Interviewer: The target is an acyl-CoA thioesterase from Gammaproteobacteria, with this sequence: MPATGQFHFSHYLRVRYSEVDMQGFVFNANHVVYFQTALQEYFRVIGYDANTQDKGTDFHTVRLSVDFSSPIPADEEVEIHVRTARVGRSSITFDLIATKKSDQHLFSRAEIIWVNADQATHKSVPVSPNLLAQLSKQESVDFSKDEA

The starting minibinder is: QDDFEELFFKAFLFAEEAEESLREADYDSSSRVVIDYDPDGGHVTVYIQVGDTKRRYIFDLDGNRIRKRDT

Predicted structure:
Amino acid sequence: MPATGQFHFSHYLRVRYSEVDMQGFVFNANHVVYFQTALQEYFRVIGYDANTQDKGTDFHTVRLSVDFSSPIPADEEVEIHVRTARVGRSSITFDLIATKKSDQHLFSRAEIIWVNADQATHKSVPVSPNLLAQLSKQESVDFSKDEA
Amino acid sequence: QDDFEELFFKAFLFAEEAEESLREADYDSSSRVVIDYDPDGGHVTVYIQVGDTKRRYIFDLDGNRIRKRDT
């Protein structure tokens, strides 16, 4: 399993003491918060702004899968790596991994699937061509050929 | 949409408690949690694996646990 070899984006954080349990390890739910925060930063870096680009549609998380390999202690320095793995007609699949900054020791891995939907009708909507191009540029992959 | 994210977070809080209970028998194993939202069926499914132990829980969109025959 390549820890970081396919990833070109990471988001840094330091674990705060409010984020750990009584044993000093990050609650599993906070791994999800870290992943979602990093995904937001990933979209900011690629220049995607839903308020100006894709008005009237929203992405919704429809699947979240997390593999917890090793607990994260308090005060740890963590990198959350994010990449787009696939783009379907109306869906985007992200791969994310949380690693120790100093040696890239694996803490957890996630897969997140988003579906784009019309805000008024709640029906699925294709990923916009502009967003598809932004994701393709970020990953150096032509996602226009990933239609399922 | 905010309700959807709240439901996912509540499902993960449930999964964390369930996982801790399972870990009392298998403390050092890695684990996997999968949360699926089925908008057409109106369900959220939580899958938990700790080592070889697997559990599946189904919730309606209000967060109430349901059985397979409750649709």

Designer: Every structure and binding outcome here is a computed prediction, not a measurement.

Interviewer: What happens with glutamine in place of the binder's Glu20?

Designer: Predicted binding is essentially unchanged, so the starting design remains the reference. Neither side chain at this helix position keeps a steady contact with the target, which may be why the charge matters little.

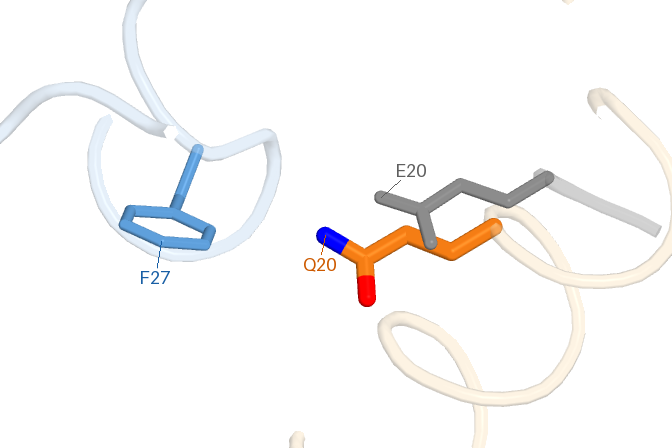
Glutamine in place of Glu20 near target Phe27, with the old side chain gray, the new one orange and target residues blue. Only one of the repeated predictions is pictured each time, with dashes for its possible hydrogen bonds; the text goes by what most predictions agree on, which may be fewer bonds.

Interviewer: What about leucine in place of Arg32 and serine in place of Val34?

Designer: The modelled interface deteriorates, and both are dropped. On the binder's strand, Arg32 forms a salt bridge with target Asp67 and hydrogen-bonds to Ser65, whereas leucine only rests against Asp67. Ser34 trades valine's packing on target Arg63 for a hydrogen bond. Losing the salt bridge is a plausible cost, but either substitution could be responsible.

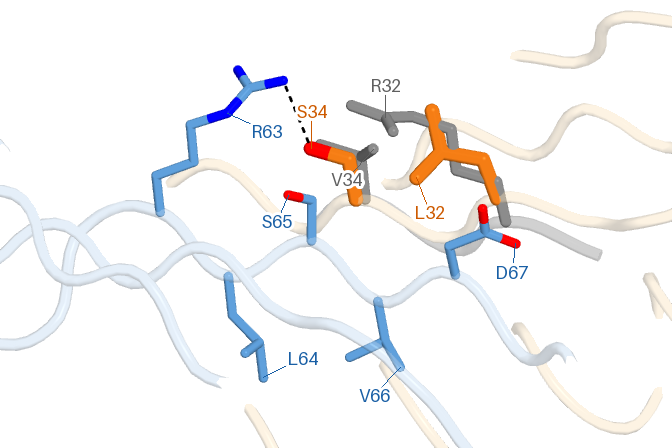
Leucine in place of Arg32 and serine in place of Val34, beside target Arg63, Ser65 and Asp67.

Interviewer: And tryptophan in place of Phe8, with glutamine in place of Glu19?

Designer: That ranks about level, and the reference stands. From the binder's helix, Phe8 lies against target Thr61 and Leu64, and the larger ring also reaches Val62 and Arg63. Gln19 retains the hydrogen bond to target Asn28 and adds contact with Phe68. The broader coverage brings no evident gain.

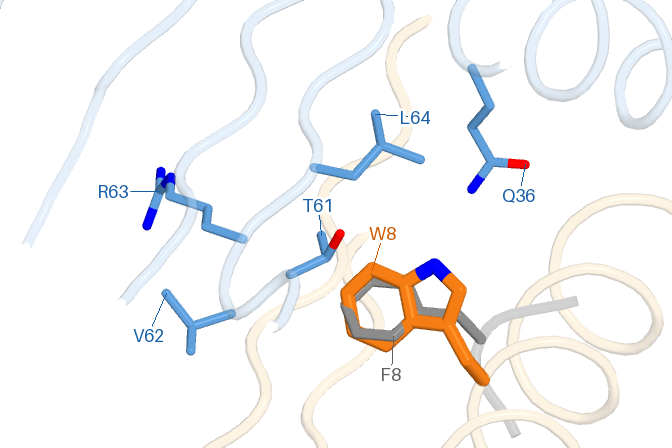
Tryptophan in place of Phe8, with target Thr61, Val62, Arg63 and Leu64.

Interviewer: How does the binder fare with lysine in place of Glu16 and valine in place of Ile35?

Designer: The predicted effect is neutral, so neither is kept. In the helix, Glu16 hydrogen-bonds to the backbone of target Asn28 and Ala29, while lysine simply leans on Ala29. Strand position 35 pairs with target Leu64 through its backbone, which valine does just as isoleucine does.

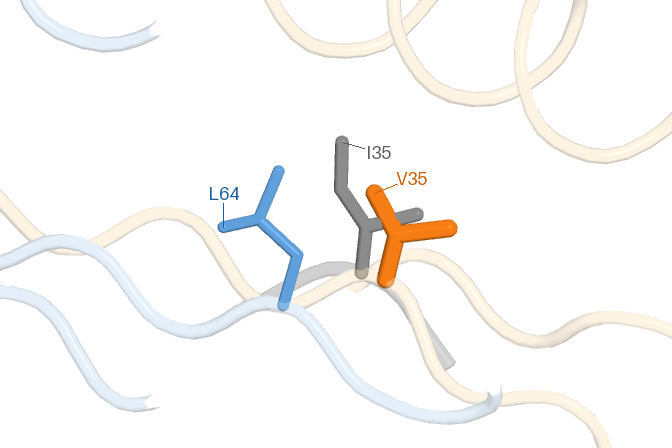
Valine in place of Ile35, opposite target Leu64.

Interviewer: Suppose we put tyrosine in place of Glu19.

Designer: The ranking hardly moves, and the reference stays. Tyrosine gives up the hydrogen bond to target Asn28 and instead packs against Asn28 and Phe68, while binder Phe12 loses touch with target Leu64. This helix position seems to accept quite different chemistry.

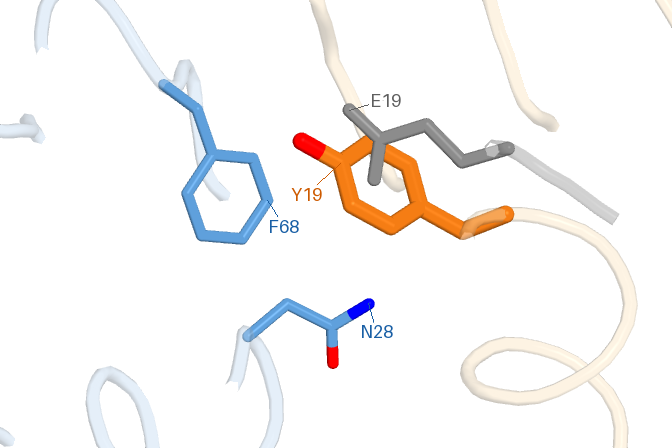
Tyrosine in place of Glu19, beside target Asn28 and Phe68.

Interviewer: What comes of isoleucine in place of Ser31 and valine in place of Ile35?

Designer: Predicted binding is stronger, and this becomes the reference. Both strand positions keep their backbone hydrogen bonds, to target Phe68 and Leu64 respectively, but Ile31 also lays a hydrophobic side chain against Phe68. In the helix, Phe9 gains contact with target Ala29 and Val33, and Leu13 with Ala29, though the hydrogen bonds from Glu16 to Ala29 and Glu19 to Asn28 disappear. Covering Phe68 is a likely benefit, but neither substitution is tested alone.

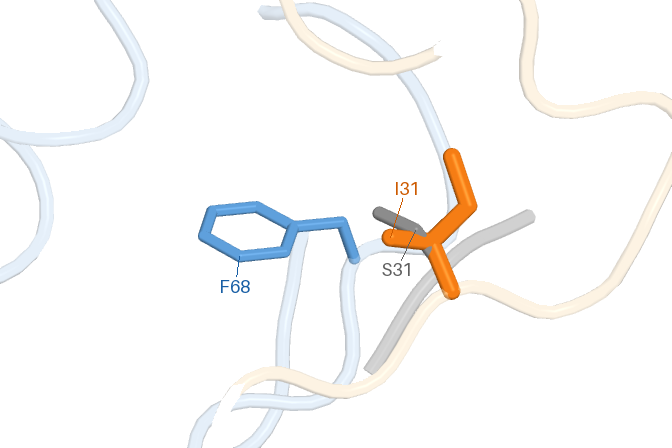
Isoleucine in place of Ser31, next to target Phe68.

Interviewer: From there, what about tryptophan in place of Tyr27 and leucine in place of Tyr37?

Designer: The modelled interface is about as good, and neither is adopted. In a binder loop, Tyr27 hydrogen-bonds to target Asn28 and lies along Phe68 through Pro71, while tryptophan finds no lasting contact. On the strand, Leu37 loses target His60 but preserves both packing and backbone pairing with Val62. The lost contacts appear dispensable.

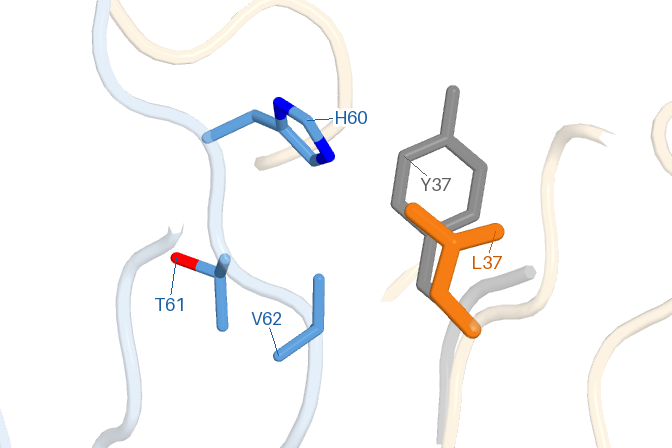
Leucine in place of Tyr37, with target His60, Thr61 and Val62.

Interviewer: Does tyrosine in place of Phe9 make a difference?

Designer: Predicted binding holds steady, as does the reference. Either ring reaches from the binder's helix to target Ala29 and Val33, so the added hydroxyl seems tolerated without contributing much.

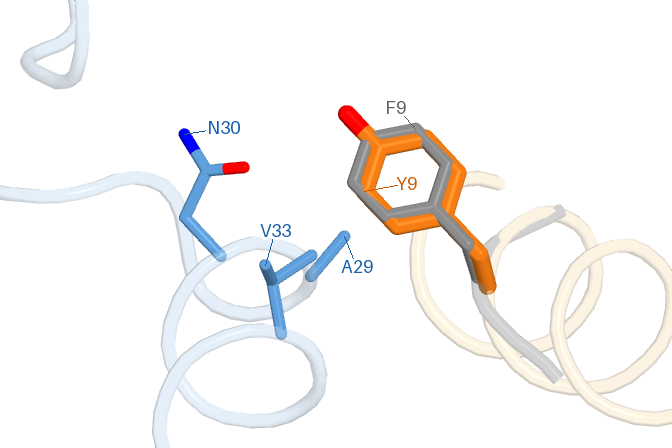
Tyrosine in place of Phe9, near target Ala29, Asn30 and Val33.

Interviewer: And phenylalanine in place of Ile31, with serine in place of Asp36?

Designer: This is expected to be a weaker binder, so it is set aside. Phe31 keeps the contacts with target Phe68 and extends to Asn28. Further along the strand, Asp36's salt bridge with target Arg63 becomes a hydrogen bond from serine. Arginine's positive charge probably favors an acidic partner, although the bulkier ring could also be the cost.

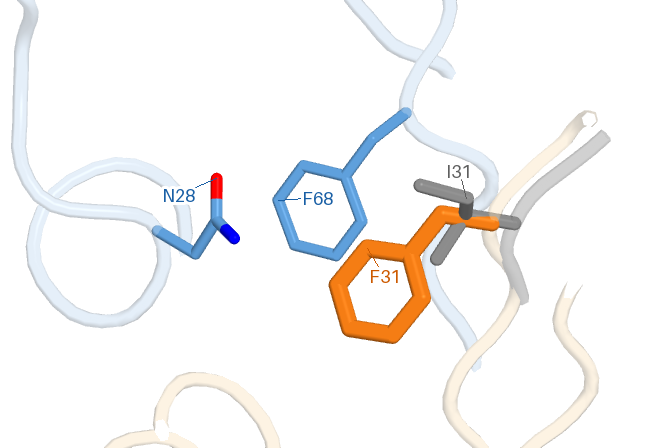
Phenylalanine in place of Ile31, beside target Asn28 and Phe68.

Interviewer: What does threonine in place of Tyr37 do?

Designer: It ranks lower and is discarded. The backbone still pairs with target Val62, but side-chain packing on His60 and Val62 is gone, and binder Phe4 loses target Thr61. The leucine variant also lacks those His60 and Thr61 contacts without a penalty, so I infer that covering Val62 is what counts.

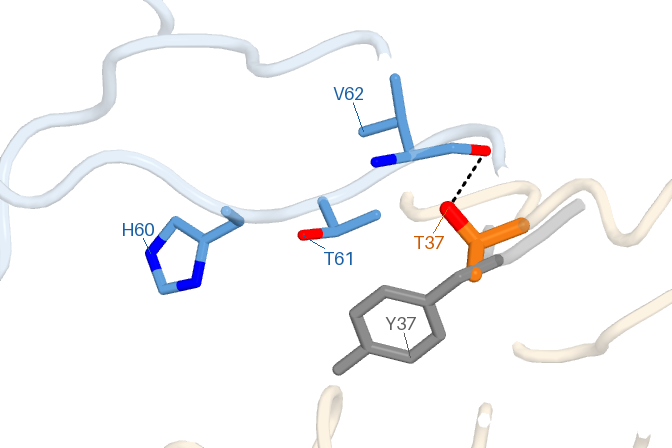
Threonine in place of Tyr37, with target His60, Thr61 and Val62.

Interviewer: How about lysine in place of Glu5 and aspartate in place of Phe8?

Designer: The predicted effect is negative, and the reference is retained. Helix position 5 has no steady contact either way. Phe8, however, sits against target Thr61, Arg63 and Leu64, while aspartate only grazes Thr61. The binder shifts, and its Phe12 loses target Leu64 and Val66. A small, charged side chain probably suits this partly hydrophobic patch poorly, though the lysine may contribute.

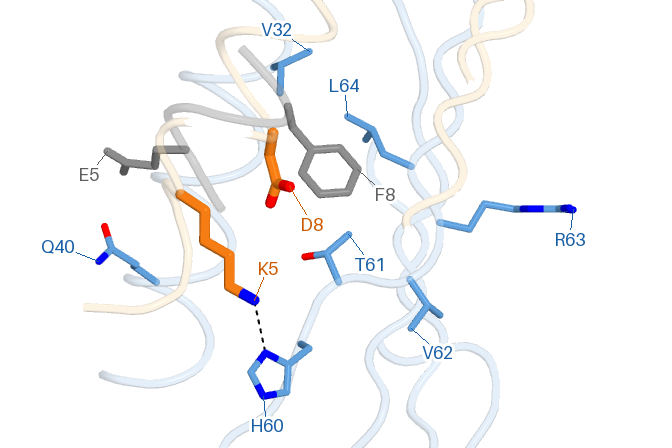
Aspartate in place of Phe8 and lysine in place of Glu5, with target residues including Gln40, Thr61 and Leu64.

Interviewer: What happens with glutamate in place of Phe4?

Designer: The modelled interface improves, making this the new reference. Near the start of the helix, Phe4 packs against target Gln36 and Thr61. Glutamate instead lies against His60, hydrogen-bonding to it and to the backbone of Thr61, and neighboring binder Glu5 gains a hydrogen bond to target Gln40. This polar patch apparently suits a hydrogen-bond acceptor better than a nonpolar ring.

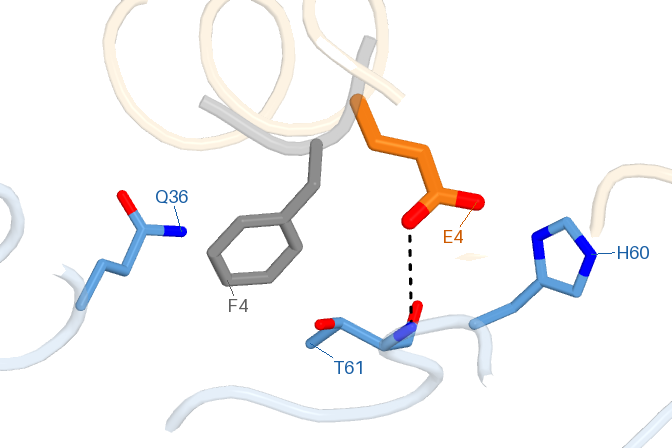
Glutamate in place of Phe4, with target Gln36, His60 and Thr61.

Interviewer: And threonine in place of Glu16, with phenylalanine in place of Asp28?

Designer: Predicted binding is much weaker, so neither carries forward. Despite sitting near the like charge of target Asp21, Glu16 packs on Asn28 and hydrogen-bonds to its backbone; threonine scarcely reaches Asn28. Other helix contacts go too: Glu4 with target Thr61, Glu5 with Gln40, and Phe9 with Val33. Binder loop position 28 has no steady contact in either form, so suspicion falls on the threonine.

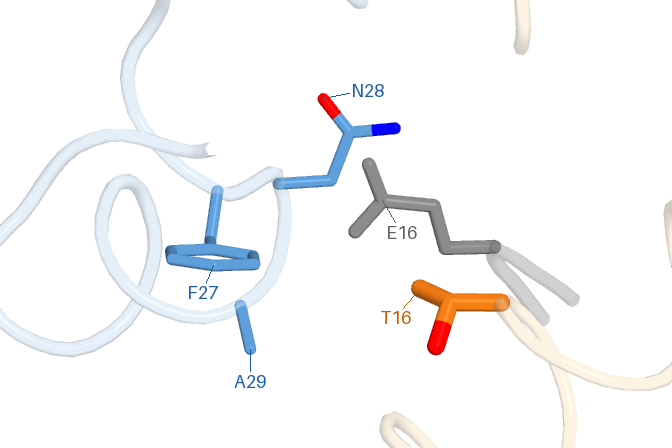
Threonine in place of Glu16, near target Phe27, Asn28 and Ala29.

Interviewer: What about tyrosine in place of Phe9, together with methionine in place of Lys10?

Designer: They rank about even with the reference, which stays. Tyr9 again preserves packing on target Ala29 and Val33, and neither residue at helix position 10 engages the target consistently.

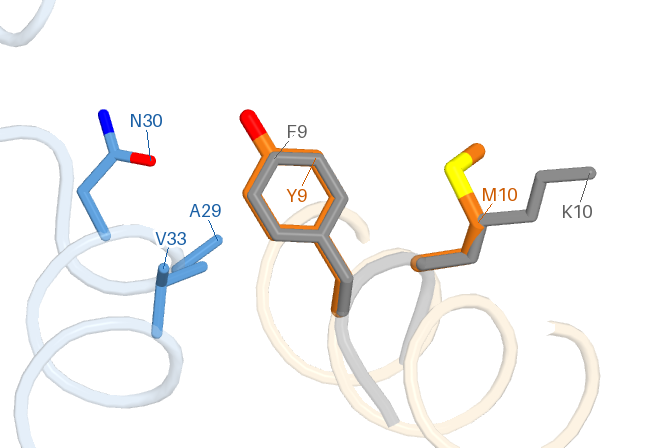
Tyrosine in place of Phe9 and methionine in place of Lys10, near target Ala29, Asn30 and Val33.

Interviewer: Suppose we combine threonine in place of Glu16 with isoleucine in place of Val33.

Designer: The modelled interface deteriorates sharply, and both are rejected. On the strand, Ile33 matches valine's backbone pairing with target Val66 and packing on Phe68. Thr16 touches target Asn28 without the hydrogen bond, and binder Glu4, Glu5 and Phe9 lose the same contacts as in the other Thr16 round. Since lysine lacks that bond too and is tolerated in the starting design, the trouble may be threonine's short, branched side chain, which suits helices poorly.

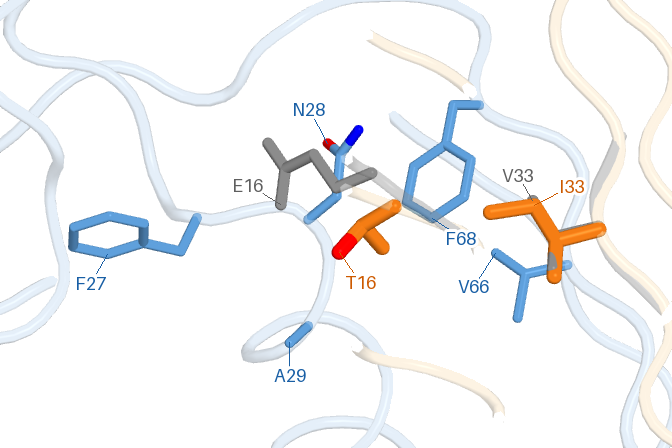
Isoleucine in place of Val33 and threonine in place of Glu16, with target residues including Asn28, Val66 and Phe68.

Interviewer: How do asparagine in place of Phe8 and aspartate in place of Val34 fare?

Designer: The design ranks far lower, leaving the reference in place. Asn8 still touches target Leu64 but loses Thr61. Asp34 hydrogen-bonds to target Ser65, giving up valine's packing on Arg63 and Ser65. Both remove hydrophobic surface, and aspartate is a poor strand former, but their shares of the loss cannot be separated.

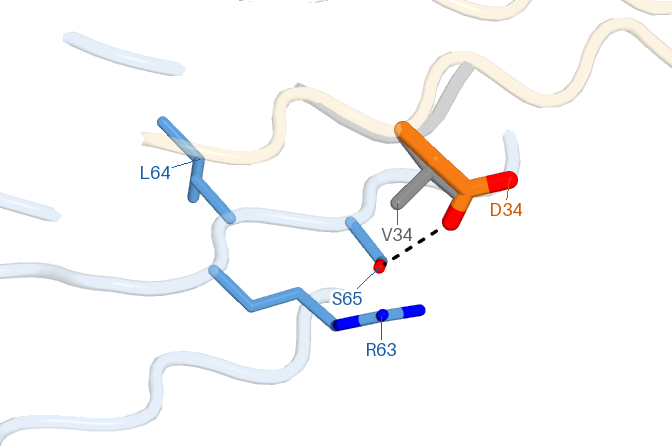
Aspartate in place of Val34, beside target Arg63, Leu64 and Ser65.

Interviewer: And phenylalanine in place of Asp28 on its own?

Designer: The predicted effect is negligible, so the reference is unchanged. Neither side chain on this binder loop holds a contact with the target. That strengthens the case that Thr16 drives the large drop when the two are combined.

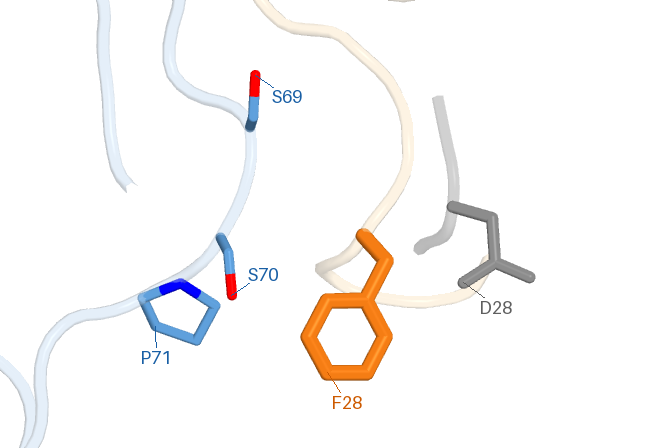
Phenylalanine in place of Asp28, near target Ser69, Ser70 and Pro71.

Interviewer: What about methionine in place of both Ile31 and Val33?

Designer: Predicted binding weakens, and they are not kept. Both methionines maintain backbone pairing and packing on target Phe68, and Met33 also reaches Asn28, but binder Phe12 loses its contact with Phe68. These contacts only partly explain the result. Flexible methionines may support the strand less well than branched isoleucine and valine.

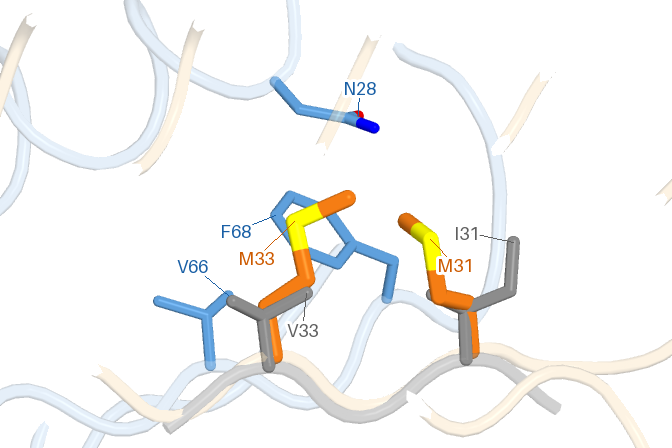
Methionine in place of Ile31 and Val33, with target Asn28, Val66 and Phe68.

Interviewer: Which design comes out best overall?

Designer: The one with glutamate in place of Phe4, isoleucine in place of Ser31 and valine in place of Ile35. It ranks far above the start, and its interface is predicted with confidence.

Its sequence is: QDDEEELFFKAFLFAEEAEESLREADYDSSIRVVVDYDPDGGHVTVYIQVGDTKRRYIFDLDGNRIRKRDT

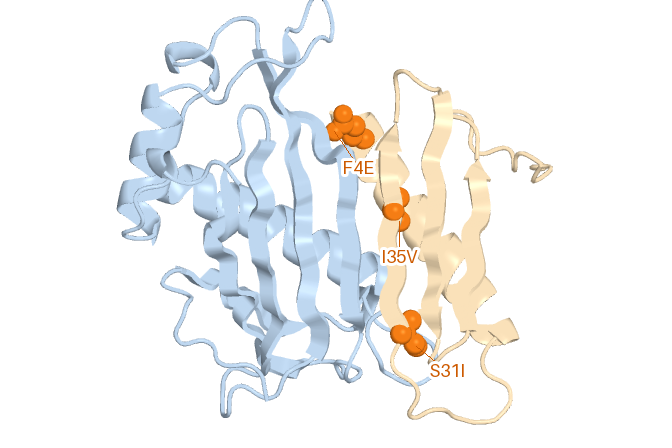
The final complex, with the target pale blue, the binder pale orange and side chains that differ from the start as orange spheres.

Interviewer: So what does this target want from a binder?

Designer: The predictions favor a strand whose positions 31, 33, 35 and 37 pair through the backbone with target Phe68, Val66, Leu64 and Val62. Branched hydrophobic residues suit 31, 33 and 35, and 37 seems to need enough nonpolar bulk to cover Val62, as tyrosine or leucine provides. Between them, binder Arg32 and Asp36 complement the charges of target Asp67 and Arg63, with Val34 packing on Arg63 and Ser65.

On the helix, they favor aromatic rings at 8, 9 and 12, covering target Ala29, Val32, Val33 and Leu64 between them, an acceptor such as glutamate at 4 for target His60 and Thr61, and a long side chain at 16. Binder positions 10, 19, 20 and 28 look permissive.

They argue against threonine at 16 or 37. From paired substitutions, and so less certainly, they also disfavor small polar residues at 8 or 34, methionines at 31 and 33 together, and giving up either salt bridge.